# Reading a Binder's Interface, One Mutation at a Time

The target is a heavy-metal-associated domain-containing protein from Bacteroidota, and the binder is an antibody Fv.

Target: MIKVFKTNIDSPDHADLVKNSLLMKFPGFRIDFDLEDSDRILRVEGGYFRAEEISGCLKEHGFTCVDLPIDLSFDI

Starting design: VH: EVQLQQFGAELVKPGASVKISCKASGYTFTLYDMDWVKQSHGKSLEWIGDIGTESGEAVYNQKFKGKATLTVDKSSSTAYMELRSLTSEDTAIYYCARGQGGVLQHWGQGTSVTVSS VL: DIVMTQSPSSLSVSAGEKVTMSCKSSQSLLDIDTGYNFLAWYQQKPGQPPKLLISGASKRASGVPDRFTGSGSGTDFTLTISSVQAEDLAVYYCQNYLDYPATFGAGTKLELK

Co-folded model of the target and the binder:
């Protein structure tokens, strides 16, 4: 399962903090950031999970996290 | 301490519905999914579905679509499962379990549902 | 649906013996990029709910004794109890959590002679 999020994470140090926290909760997931994107993209891939499990973790660290629906793919 | 409180037994008639509860304590309710699992006597575990406790969105095993309805009440940290149109095949123990990424970390004691004619 | 097949259905052993039980999935539970297997083991003692033993095929949950070892990868997984104790009398279930729906094996019942 893959989900993509808009965040307000604005630095590599904050991205590393959030990535480490997510990996403690979701071992074996792939966590990728695109901080140069205007939406400060977080991409999460792994087994099955809910968007609210990811946004809840970011909220605990003081960051916003909004699920971006993938049903409007621009690549395919 | 994480606790999931379930009521121990329900005796119901065929064709009726039953709503069983799972009250959570000892953690932040909206940070984890709630899963529901059926166990018929002497049989394996069957995953019924899970519910997002913040969103209230449920995913069901197709076998239980139309049989089970999952809901949550965030204000009381309580998850519910309603079973409708009960038959003898619904006689089982029903567990709630706190889920994270599909791992069922903590389980309630189960509610025994007996469907008798 | 991912089918989980456990063998044997039951085992009868003496205390202190080593036991091994098998769980096979109908498709791979391995994420090749991370090396993670989306496989859990649960212990259910008589009259009790299931209890998480192992996640990620090999990581013991908090409070689980060292005599419990999970191993395997992909489609073939093993639970090993190095020296069976009286309190280990239970049914053991494996579970897929890679894809919806979650699915369980039929269980392996461990009995003491």
């Amino acid at each position: 399962m893959i989900k993509v999020f808009k965040t307000n994470i604005d630095s590599p140090d904050h991205a590393d903090l959030v990535k480490n926290s997510l990996l403690m909760k979701f071992p074996g997931f792939r966590i990728d950031f695109d901080l140069e994107d205007s939406d400060r993209i977080l991409r999460v891939e792994g087994g099955y999970f809910r968007a609210e499990e990811i946004s809840g973790c970011l909220k605990e660290h003081g960051f916003t996290c909004v699920d971006l629906p993938i049903d409007l793919s621009f690549d395919i | 301490e994480v606790q999931l409180q379930q009521f121990g037994a329900e005796l119901v008639k065929p064709g009726a519905s039953v709503k069983i509860s799972c009250k959570a304590s000892g953690y932040t309710f909206t940070l984890y999914d709630m899963d529901w699992v059926k166990q018929s006597h002497g049989k394996s575990l069957e995953w019924i579905g899970d519910i997002g406790t913040e969103s209230g969105e449920a995913v069901y095993n197709q076998k239980f679509k139309g049989k089970a309805t999952l809901t949550v009440d965030k204000s009381s940290s309580t998850a519910y499962m309603e079973l409708r149109s009960l038959t003898s095949e619904d006689t089982a123990i029903y567990y709630c379990a706190r889920g994270q990424g599909g791992v069922l970390q903590h389980w309630g004691q189960g509610t025994s549902v007996t469907v008798s004619s | 649906d991912i089918v989980m097949t456990q063998s044997p259905s039951s085992l009868s052993v003496s205390a202190g013996e080593k036991v091994t039980m098998s769980c096979k999935s109908s498709q791979s539970l391995l994420d090749i990029d991370t090396g993670y297997n989306f496989l859990a083991w649960y212990q259910q003692k008589p009259g009790q709910p299931p209890k998480l033993l192992i996640s990620g095929a090999s990581k013991r949950a908090s409070g689980v004794p060292d005599r419990f070892t999970g191993s395997g990868s992909g489609t073939d997984f093993t639970l090993t109890i190095s020296s069976v104790q009286a309190e280990d009398l239970a049914v053991y279930y494996c579970q897929n959590y890679l894809d919806y729906p979650a699915t369980f094996g039929a269980g392996t019942k461990l009995e003491l002679k």

Both the structures and the verdicts on binding come from a computational model judging predicted interfaces; nothing here was measured. Binder residues carry the prefix H: or L: and are numbered straight along each chain as shown. Residues without a prefix belong to the target.

## The light-chain loops near Tyr48 and Glu45

The first step combines H:Ser55→Lys, L:Asp33→Glu and L:Tyr100→His. H:Ser55, in CDR-H2, hydrogen-bonds to the target's Glu52 through both backbone and side chain. L:Asp33, in CDR-L1, forms a salt bridge with Arg30, and L:Tyr100, in CDR-L3, packs against Met1 and Tyr48. The triple mutant is likely a looser binder than the starting design, which stays the incumbent. H:Lys55 keeps its backbone bond and lies against Glu52, but the side-chain bond is gone. L:Glu33 preserves the salt bridge, while L:His100 touches only Tyr48. A smaller ring covering less of the target may contribute, but the three changes can't be separated.

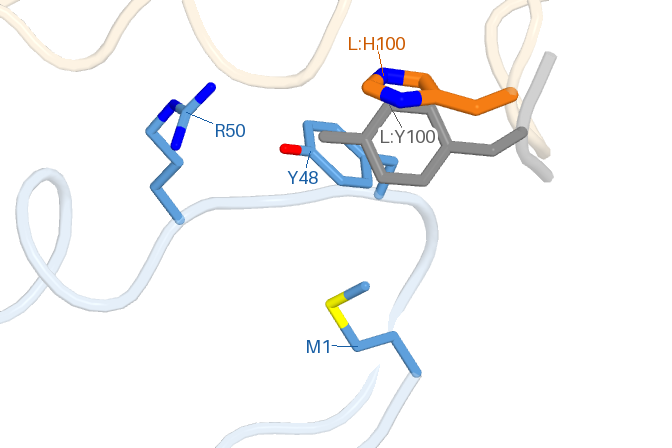
Close-up of L:Tyr100→His, with the old side chain in gray, the new one in orange and the target's Met1, Tyr48 and Arg50 in blue. In every panel, a dashed line is a polar contact in that particular model; the description keeps to bonds found in a majority of the models.

The next step is a single mutation, L:Asp31→Lys. In CDR-L1, L:Asp31 makes only marginal contact with the target's Gly28. With lysine in place, predicted binding is stronger than for the incumbent, so this mutation is carried forward. L:Lys31 packs on Glu45 and Gly46 and forms a salt bridge with Glu45. Opposite charges meeting is the likely reason. There is a cost nearby: L:Asp33 loses its packing on Arg30 and now sits close to Glu45, a like charge.

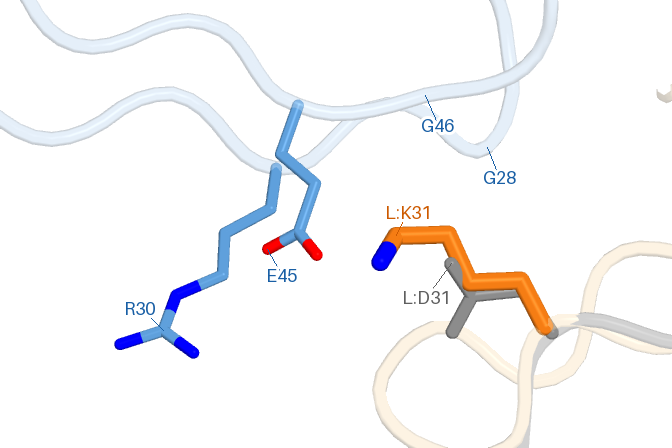
Close-up of L:Asp31→Lys, with the target's Gly28, Arg30, Glu45 and Gly46.

## CDR-H1 and the helix beside it

Now H:Leu31→Tyr is paired with L:Tyr100→Phe. H:Leu31, in CDR-H1, packs on the target's Glu60; L:Tyr100 still rests on Met1 and Tyr48. With this pair, the predicted association seems to deteriorate, and the incumbent stays. H:Tyr31 reaches Lys59 as well as Glu60, and H:Asp50 gains a hydrogen bond to Tyr48. Against that, L:Phe100 loses Met1, and the backbone bond from H:Thr53 to Glu52 disappears. The contacts point both ways and don't settle the cause.

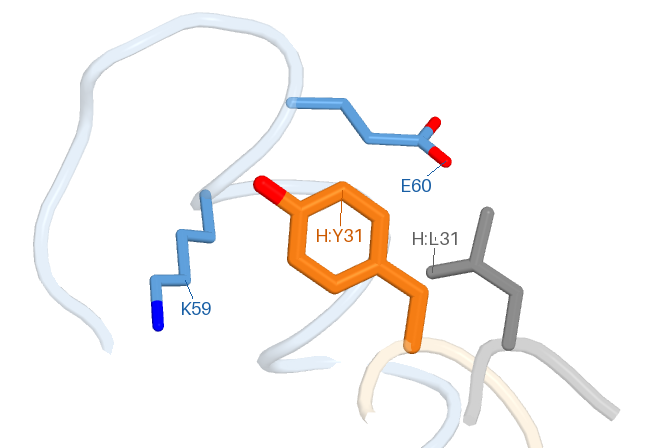
Close-up of H:Leu31→Tyr, with the target's Lys59 and Glu60.

H:Asp33→Trp is tried alone. H:Asp33, also in CDR-H1, forms a salt bridge with the target's Arg50 but lies uncomfortably near the negative Glu52 and Glu53. Computed against the incumbent, the change is strongly negative for binding, and it is dropped. H:Trp33 still packs on Arg50 and Glu53, without the salt bridge. H:Glu54 loses its backbone bond to Glu52, and two CDR-L1 residues lose some packing. Tryptophan's bulk probably disturbs its surroundings.

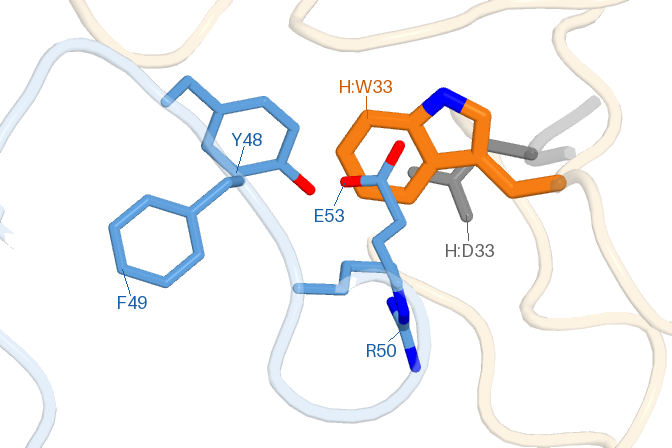
Close-up of H:Asp33→Trp, with the target's Tyr48, Phe49, Arg50 and Glu53.

## CDR-L3 along Tyr48

Three CDR-L3 mutations come together here: L:Asp99→Tyr, L:Tyr100→Val and L:Ala102→Pro. L:Asp99 barely meets the target's Tyr48, L:Tyr100 packs on Met1 and Tyr48, and L:Ala102 packs on Tyr48. The resulting binder is likely on par with the incumbent, which is kept. L:Val100 holds on to Tyr48, but neither L:Tyr99 nor L:Pro102 makes a steady contact. On the heavy chain, H:Asp50 gains a hydrogen bond to Tyr48, and the side chain of H:Gln100 gains one to the backbone of Lys25. These gains may offset the losses.

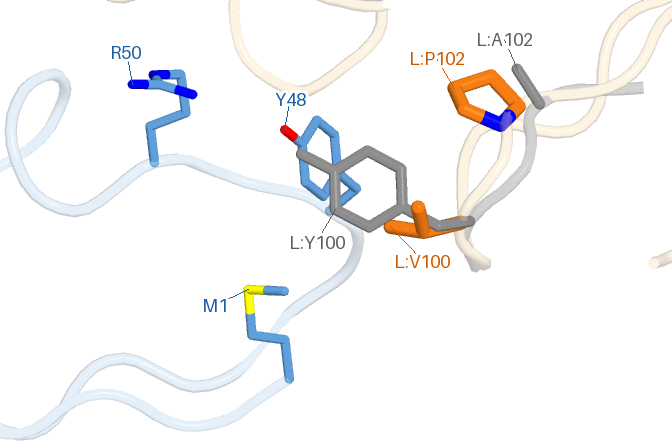
Close-up of L:Tyr100→Val and L:Ala102→Pro, with the target's Met1, Tyr48 and Arg50.

The following step joins H:Ala58→Thr, in CDR-H2, with L:Leu98→Tyr, in CDR-L3. H:Ala58 only grazes the target's Arg50, while L:Leu98 shares a backbone-to-backbone hydrogen bond with Tyr48. With both in place, binding is predicted to be stronger than for the incumbent, and both are carried forward. L:Tyr98 keeps the backbone bond and adds packing on Gly47; H:Thr58 touches no more than alanine did. The larger aromatic side chain is the more visible change, though the pair was never split.

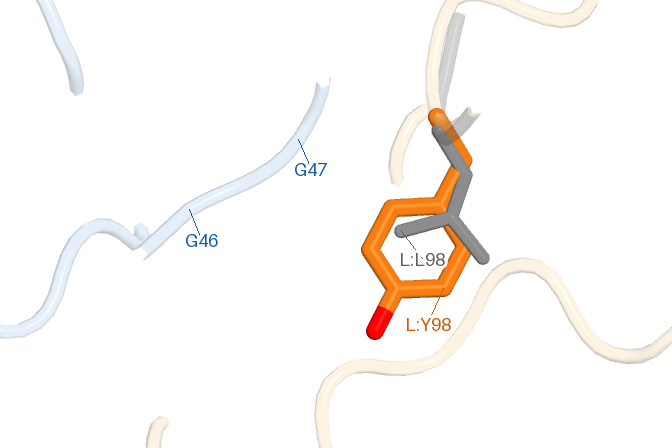
Close-up of L:Leu98→Tyr, with the target's Gly46 and Gly47.

## CDR-H3 and the ground around Arg50

Next come H:Gln100→Phe and H:Gly101→Phe, together with L:Tyr98→Leu, which restores the original residue. In CDR-H3, H:Gln100 packs on the target's Lys25 and Phe26, and H:Gly101 offers a backbone hydrogen bond to Glu53. L:Tyr98 has the contacts just described. With these three, the modelled association seems to deteriorate badly, and the incumbent stands. H:Phe101 keeps the backbone bond and buries itself among Phe26, Phe29, Phe49 and Ile54, yet H:Phe100 keeps only Lys25, H:Leu31 loses Glu60, and the packing on Gly47 goes. Two bulky rings may crowd this spot, so extra greasy contact need not pay.

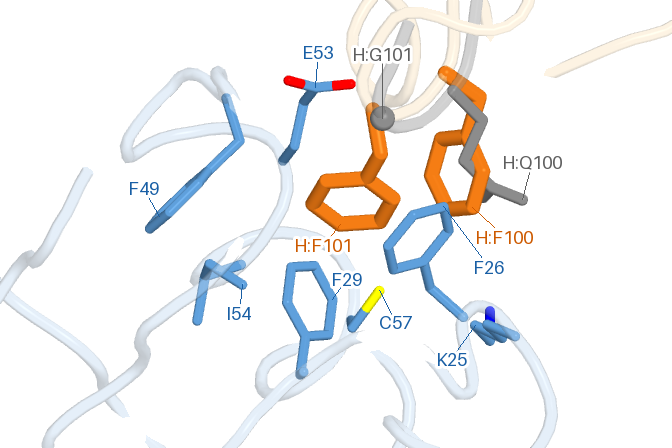
Close-up of H:Gln100→Phe and H:Gly101→Phe, with the target's Lys25, Phe26, Phe29, Phe49, Glu53, Ile54 and Cys57.

H:Asp33→Phe is then combined with L:Tyr100→Ala and L:Ala102→Leu. H:Asp33 has its salt bridge to the target's Arg50 and its negative neighbours; L:Tyr100 packs on Met1 and Tyr48, and L:Ala102 on Tyr48. Computed against the incumbent, the trio is positive for binding, and all three are carried forward. H:Phe33 packs on Arg50, Glu52 and Glu53, while L:Ala100 and L:Leu102 both touch Tyr48. H:Trp47 now packs on Tyr48 too, and H:Asp50 hydrogen-bonds to it. H:Asp50 also keeps its own salt bridge to Arg50, which may be why losing the one from position 33 is affordable. No single mutation can claim the gain.

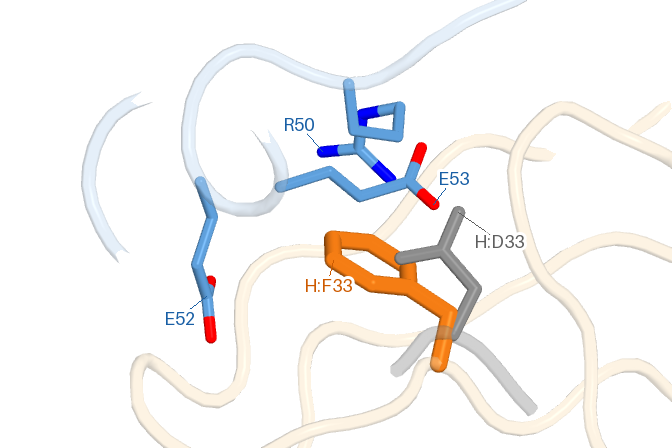
Close-up of H:Asp33→Phe, with the target's Arg50, Glu52 and Glu53.

## CDR-L1 against the glycine-bearing loops

This step brings H:Phe33→Trp, H:Glu54→Asp and L:Phe38→Met. H:Phe33 packs on the target's Arg50, Glu52 and Glu53; H:Glu54 gives a backbone hydrogen bond to Glu52; L:Phe38, in CDR-L1, packs on Phe29, Gly46 and Gly47. The new binder is likely much looser than the incumbent, which remains. H:Trp33 and L:Met38 touch the same residues as before, but H:Asp54 has no steady contact, and L:Lys31 loses its packing on Glu45. Tryptophan's extra size may again be a burden at position 33, though the other two mutations cloud the reading.

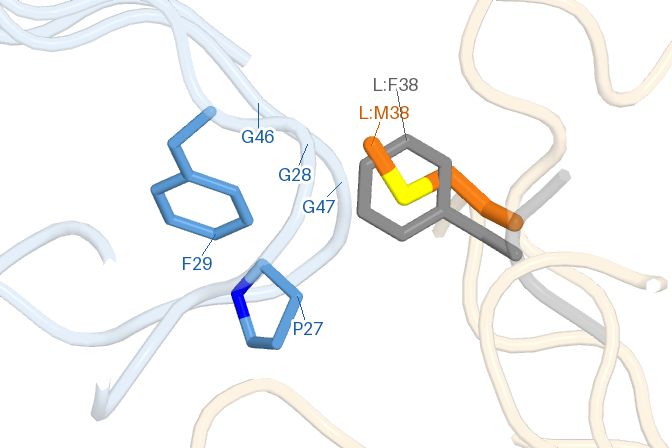
Close-up of L:Phe38→Met, with the target's Pro27, Gly28, Phe29, Gly46 and Gly47.

H:Gly99→Asn, L:Lys31→Tyr and L:Tyr98→Ile follow as a set. H:Gly99 is only marginally near the target's Glu53. L:Lys31 holds Glu45 in a salt bridge, and L:Tyr98 has its backbone pairing with Tyr48. With the set in place, predicted binding is weaker than for the incumbent, so none is kept. L:Tyr31 hydrogen-bonds to Glu45 and packs on it and Arg30, but cannot replace the lysine's charge, a plausible part of the loss. L:Ile98 retains the backbone pairing, and H:Asn99 adds nothing.

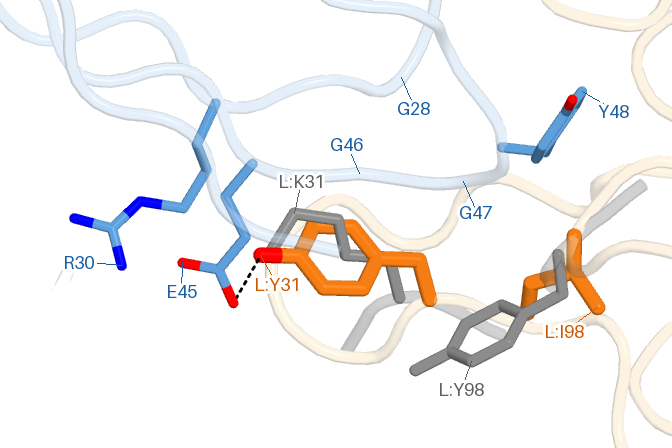
Close-up of L:Lys31→Tyr and L:Tyr98→Ile, with the target's Gly28, Arg30, Glu45, Gly46, Gly47 and Tyr48.

## CDR-H2 along Glu52

H:Val59→Tyr stands alone. H:Val59, at the end of CDR-H2, packs on the target's Arg50. With tyrosine there, the association seems, by prediction, to hold level, and the incumbent is retained. The larger H:Tyr59 only skims Tyr48 and Arg50, so its added size appears to buy no firm contact.

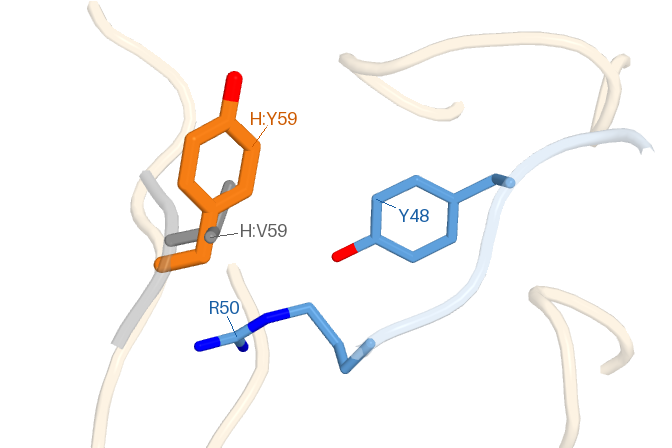
Close-up of H:Val59→Tyr, with the target's Tyr48 and Arg50.

Another triple: H:Gly52→Arg, H:Glu57→Asp and H:Gln100→Glu. H:Gly52 and H:Glu57 lie at the fringes of the target's Glu52 and Arg50 respectively, while H:Gln100 packs on Lys25 and Phe26 and hydrogen-bonds to the backbone of Lys25. Computed against the incumbent, the triple is strongly negative for binding and is rejected. H:Arg52 does pack on Glu52, but the hydrogen bonds from H:Glu54 and H:Ser55 to that residue vanish. H:Asp57 sits near Glu52, and H:Glu100 keeps only its packing on Lys25. An arginine where glycine was may disrupt the loop's hydrogen bonding, whatever its favorable charge.

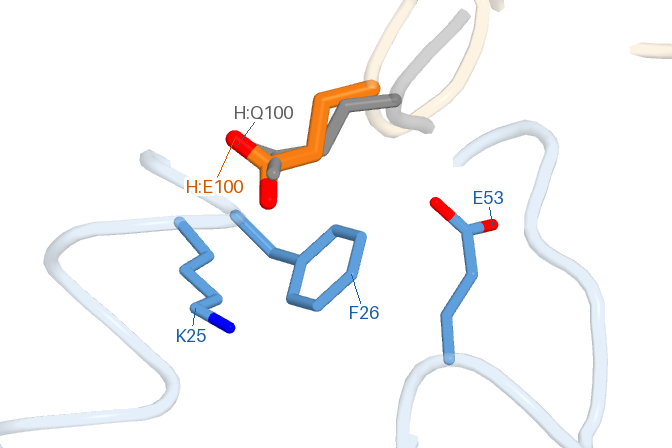
Close-up of H:Gln100→Glu, with the target's Lys25, Phe26 and Glu53.

H:Gly52→Met, H:Val59→Phe and L:Tyr36→Glu are tried together. H:Gly52 is marginal to the target's Glu52, H:Val59 packs on Arg50, and L:Tyr36 lies on Pro27 and Gly28. This binder is likely far looser than the incumbent, which stays. The model finds no arrangement it trusts, so there are no new contacts to interpret. Swapping an aromatic ring for a charged side chain against Pro27 is a reasonable suspect, but only that.

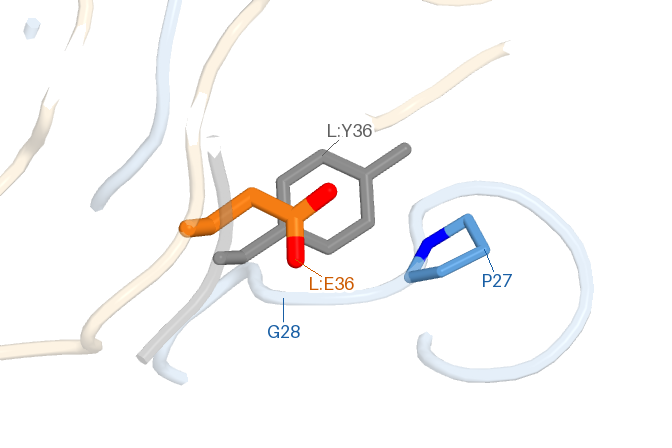
Close-up of L:Tyr36→Glu, with the target's Pro27 and Gly28.

H:Asp50→Phe, H:Ser55→Asn and L:Tyr98→Thr make up the next step. H:Asp50 bridges to the target's Arg50 and hydrogen-bonds to Tyr48; H:Ser55 binds Glu52 through backbone and side chain; L:Tyr98 pairs with the backbone of Tyr48. With these in place, binding is predicted to be far weaker than for the incumbent, which is unchanged. H:Phe50 packs on Tyr48 and Arg50 but has no charge to offer Arg50, a likely contributor. H:Asn55 barely meets Glu52, having lost both hydrogen bonds. L:Thr98 keeps the backbone pairing.

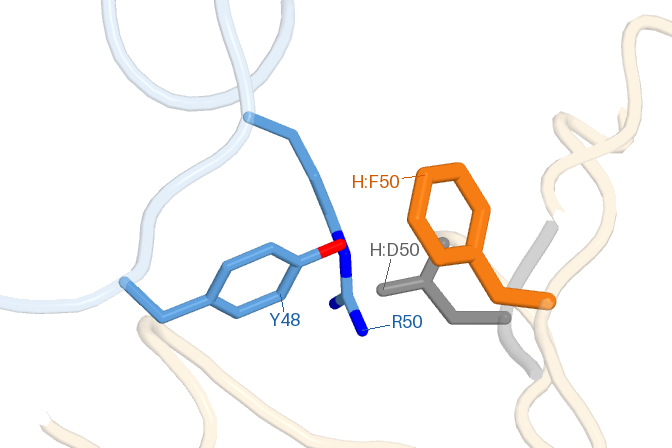
Close-up of H:Asp50→Phe, with the target's Tyr48 and Arg50.

H:Glu54→Arg arrives with H:Glu57→Gln. H:Glu54 supplies a backbone hydrogen bond to the target's Glu52, and H:Glu57 is marginal to Arg50. With this pair, the modelled association seems to deteriorate, and the incumbent is kept. H:Arg54 retains the backbone bond but brings its positive charge near Lys59, where repulsion may hurt. H:Gln57 contacts no more than glutamate did.

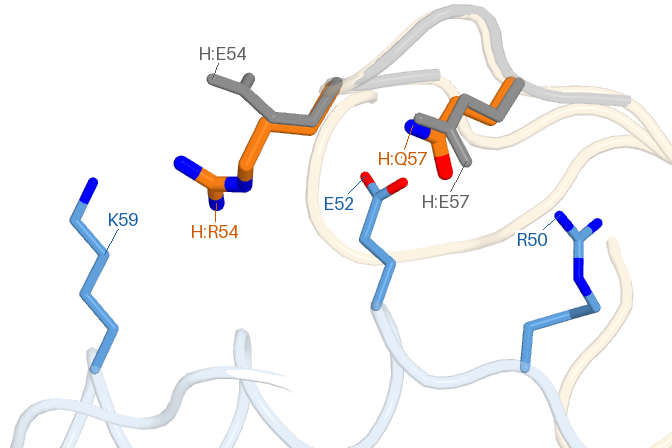
Close-up of H:Glu54→Arg and H:Glu57→Gln, with the target's Arg50, Glu52 and Lys59.

## The heavy-chain center and its light-chain partners

H:Gly99→Ala is a small, single change in CDR-H3, where H:Gly99 comes only marginally near the target's Glu53. Computed against the incumbent, it is flat for binding, and the incumbent stays. H:Ala99 is just as marginal, which fits a result with little movement.

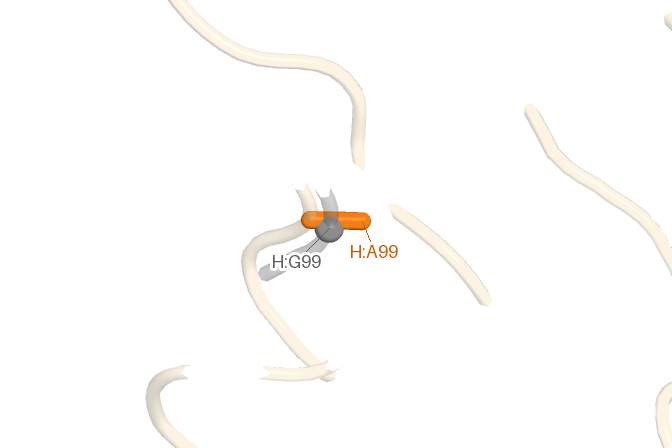
Close-up of H:Gly99→Ala, where no target residue is close enough to be drawn.

H:Phe33→Glu, again alone, revisits CDR-H1. H:Phe33 packs on the target's Arg50, Glu52 and Glu53. The glutamate version is likely on par with the incumbent, which is retained. H:Glu33 packs on Arg50 and Glu53, with its charge close to that of Glu53. H:Thr53 and H:Glu57 gain backbone hydrogen bonds to Glu52 and Arg50, while H:Val59 loses its packing on Arg50. Those gains may balance the unfavorable charge.

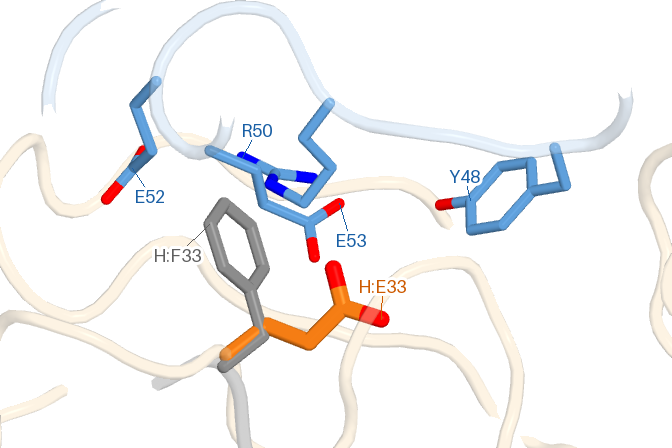
Close-up of H:Phe33→Glu, with the target's Tyr48, Arg50, Glu52 and Glu53.

H:Asp50→Met, L:Phe38→His and L:Tyr97→Val are combined. H:Asp50 has its salt bridge to the target's Arg50 and hydrogen bond to Tyr48; L:Phe38 packs on Phe29, Gly46 and Gly47; L:Tyr97 pairs backbone to backbone with Tyr48. With all three in place, predicted binding is far weaker than for the incumbent, which stands. The model again settles on no reliable arrangement. Methionine cannot form the salt bridge, so its loss is a fair suspect, but the other two changes may matter as much.

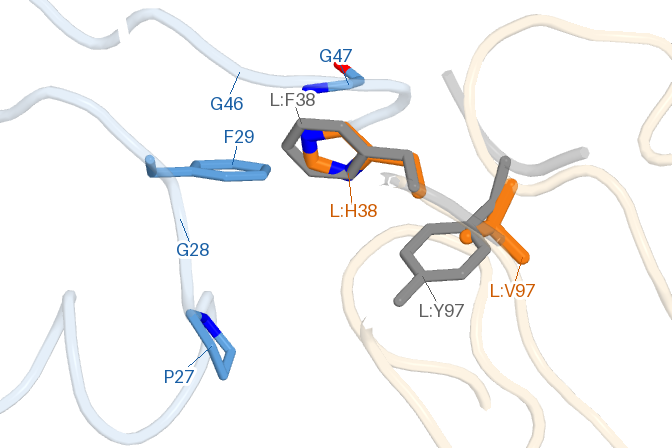
Close-up of L:Phe38→His and L:Tyr97→Val, with the target's Pro27, Gly28, Phe29, Gly46 and Gly47.

The best design is therefore the incumbent that emerged with H:Phe33, L:Ala100 and L:Leu102, which also carries H:Thr58, L:Lys31 and L:Tyr98. It is predicted to bind far more strongly than the starting design.

Final design: VH: EVQLQQFGAELVKPGASVKISCKASGYTFTLYFMDWVKQSHGKSLEWIGDIGTESGETVYNQKFKGKATLTVDKSSSTAYMELRSLTSEDTAIYYCARGQGGVLQHWGQGTSVTVSS VL: DIVMTQSPSSLSVSAGEKVTMSCKSSQSLLKIDTGYNFLAWYQQKPGQPPKLLISGASKRASGVPDRFTGSGSGTDFTLTISSVQAEDLAVYYCQNYYDAPLTFGAGTKLELK

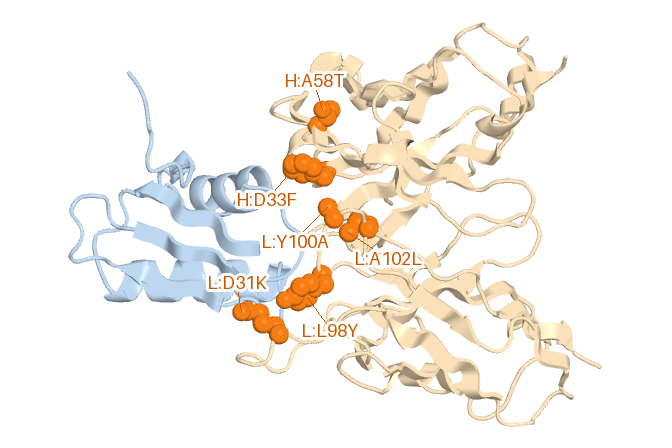
The whole final complex, with the target in pale blue, the binder in pale orange and the side chains that differ from the start as orange spheres.

## What this target wants from a binder

The clearest lesson is at L:31. The predictions favor a positive side chain facing Glu45: lysine helps on its own, while tyrosine there belongs to a weaker combination.

At H:50, they favor keeping the aspartate, which meets both Arg50 and Tyr48. Phenylalanine and methionine each appear in much weaker designs, though never alone. Along Glu52, CDR-H2 does best with H:Ser55 and H:Glu54 in place and glycine at H:52; every combination altering these positions is predicted to be weaker, with the blame shared.

H:33 accepts phenylalanine or glutamate about equally, but tryptophan is best avoided: alone, it cost the earlier incumbent heavily. At H:59, valine and tyrosine look interchangeable. In CDR-H3, H:99 tolerates alanine, while H:Gln100 and H:Gly101 are safest left alone, since bulk or charge there came only with large predicted losses.

On the light chain, aromatic residues at L:36 and L:38 suit the surface of Pro27, Gly28, Phe29, Gly46 and Gly47, though their replacements were tested only in company. Tyrosine at L:98 is favored on similarly shared evidence. L:100 needs no large ring, as alanine sits there in the best design, beside a leucine at L:102 that packs on Tyr48.

Overall, the predictions favor matching charges at Glu45 and Arg50, preserving the hydrogen bonds to Glu52, and distrusting added bulk, even when it brings more contact.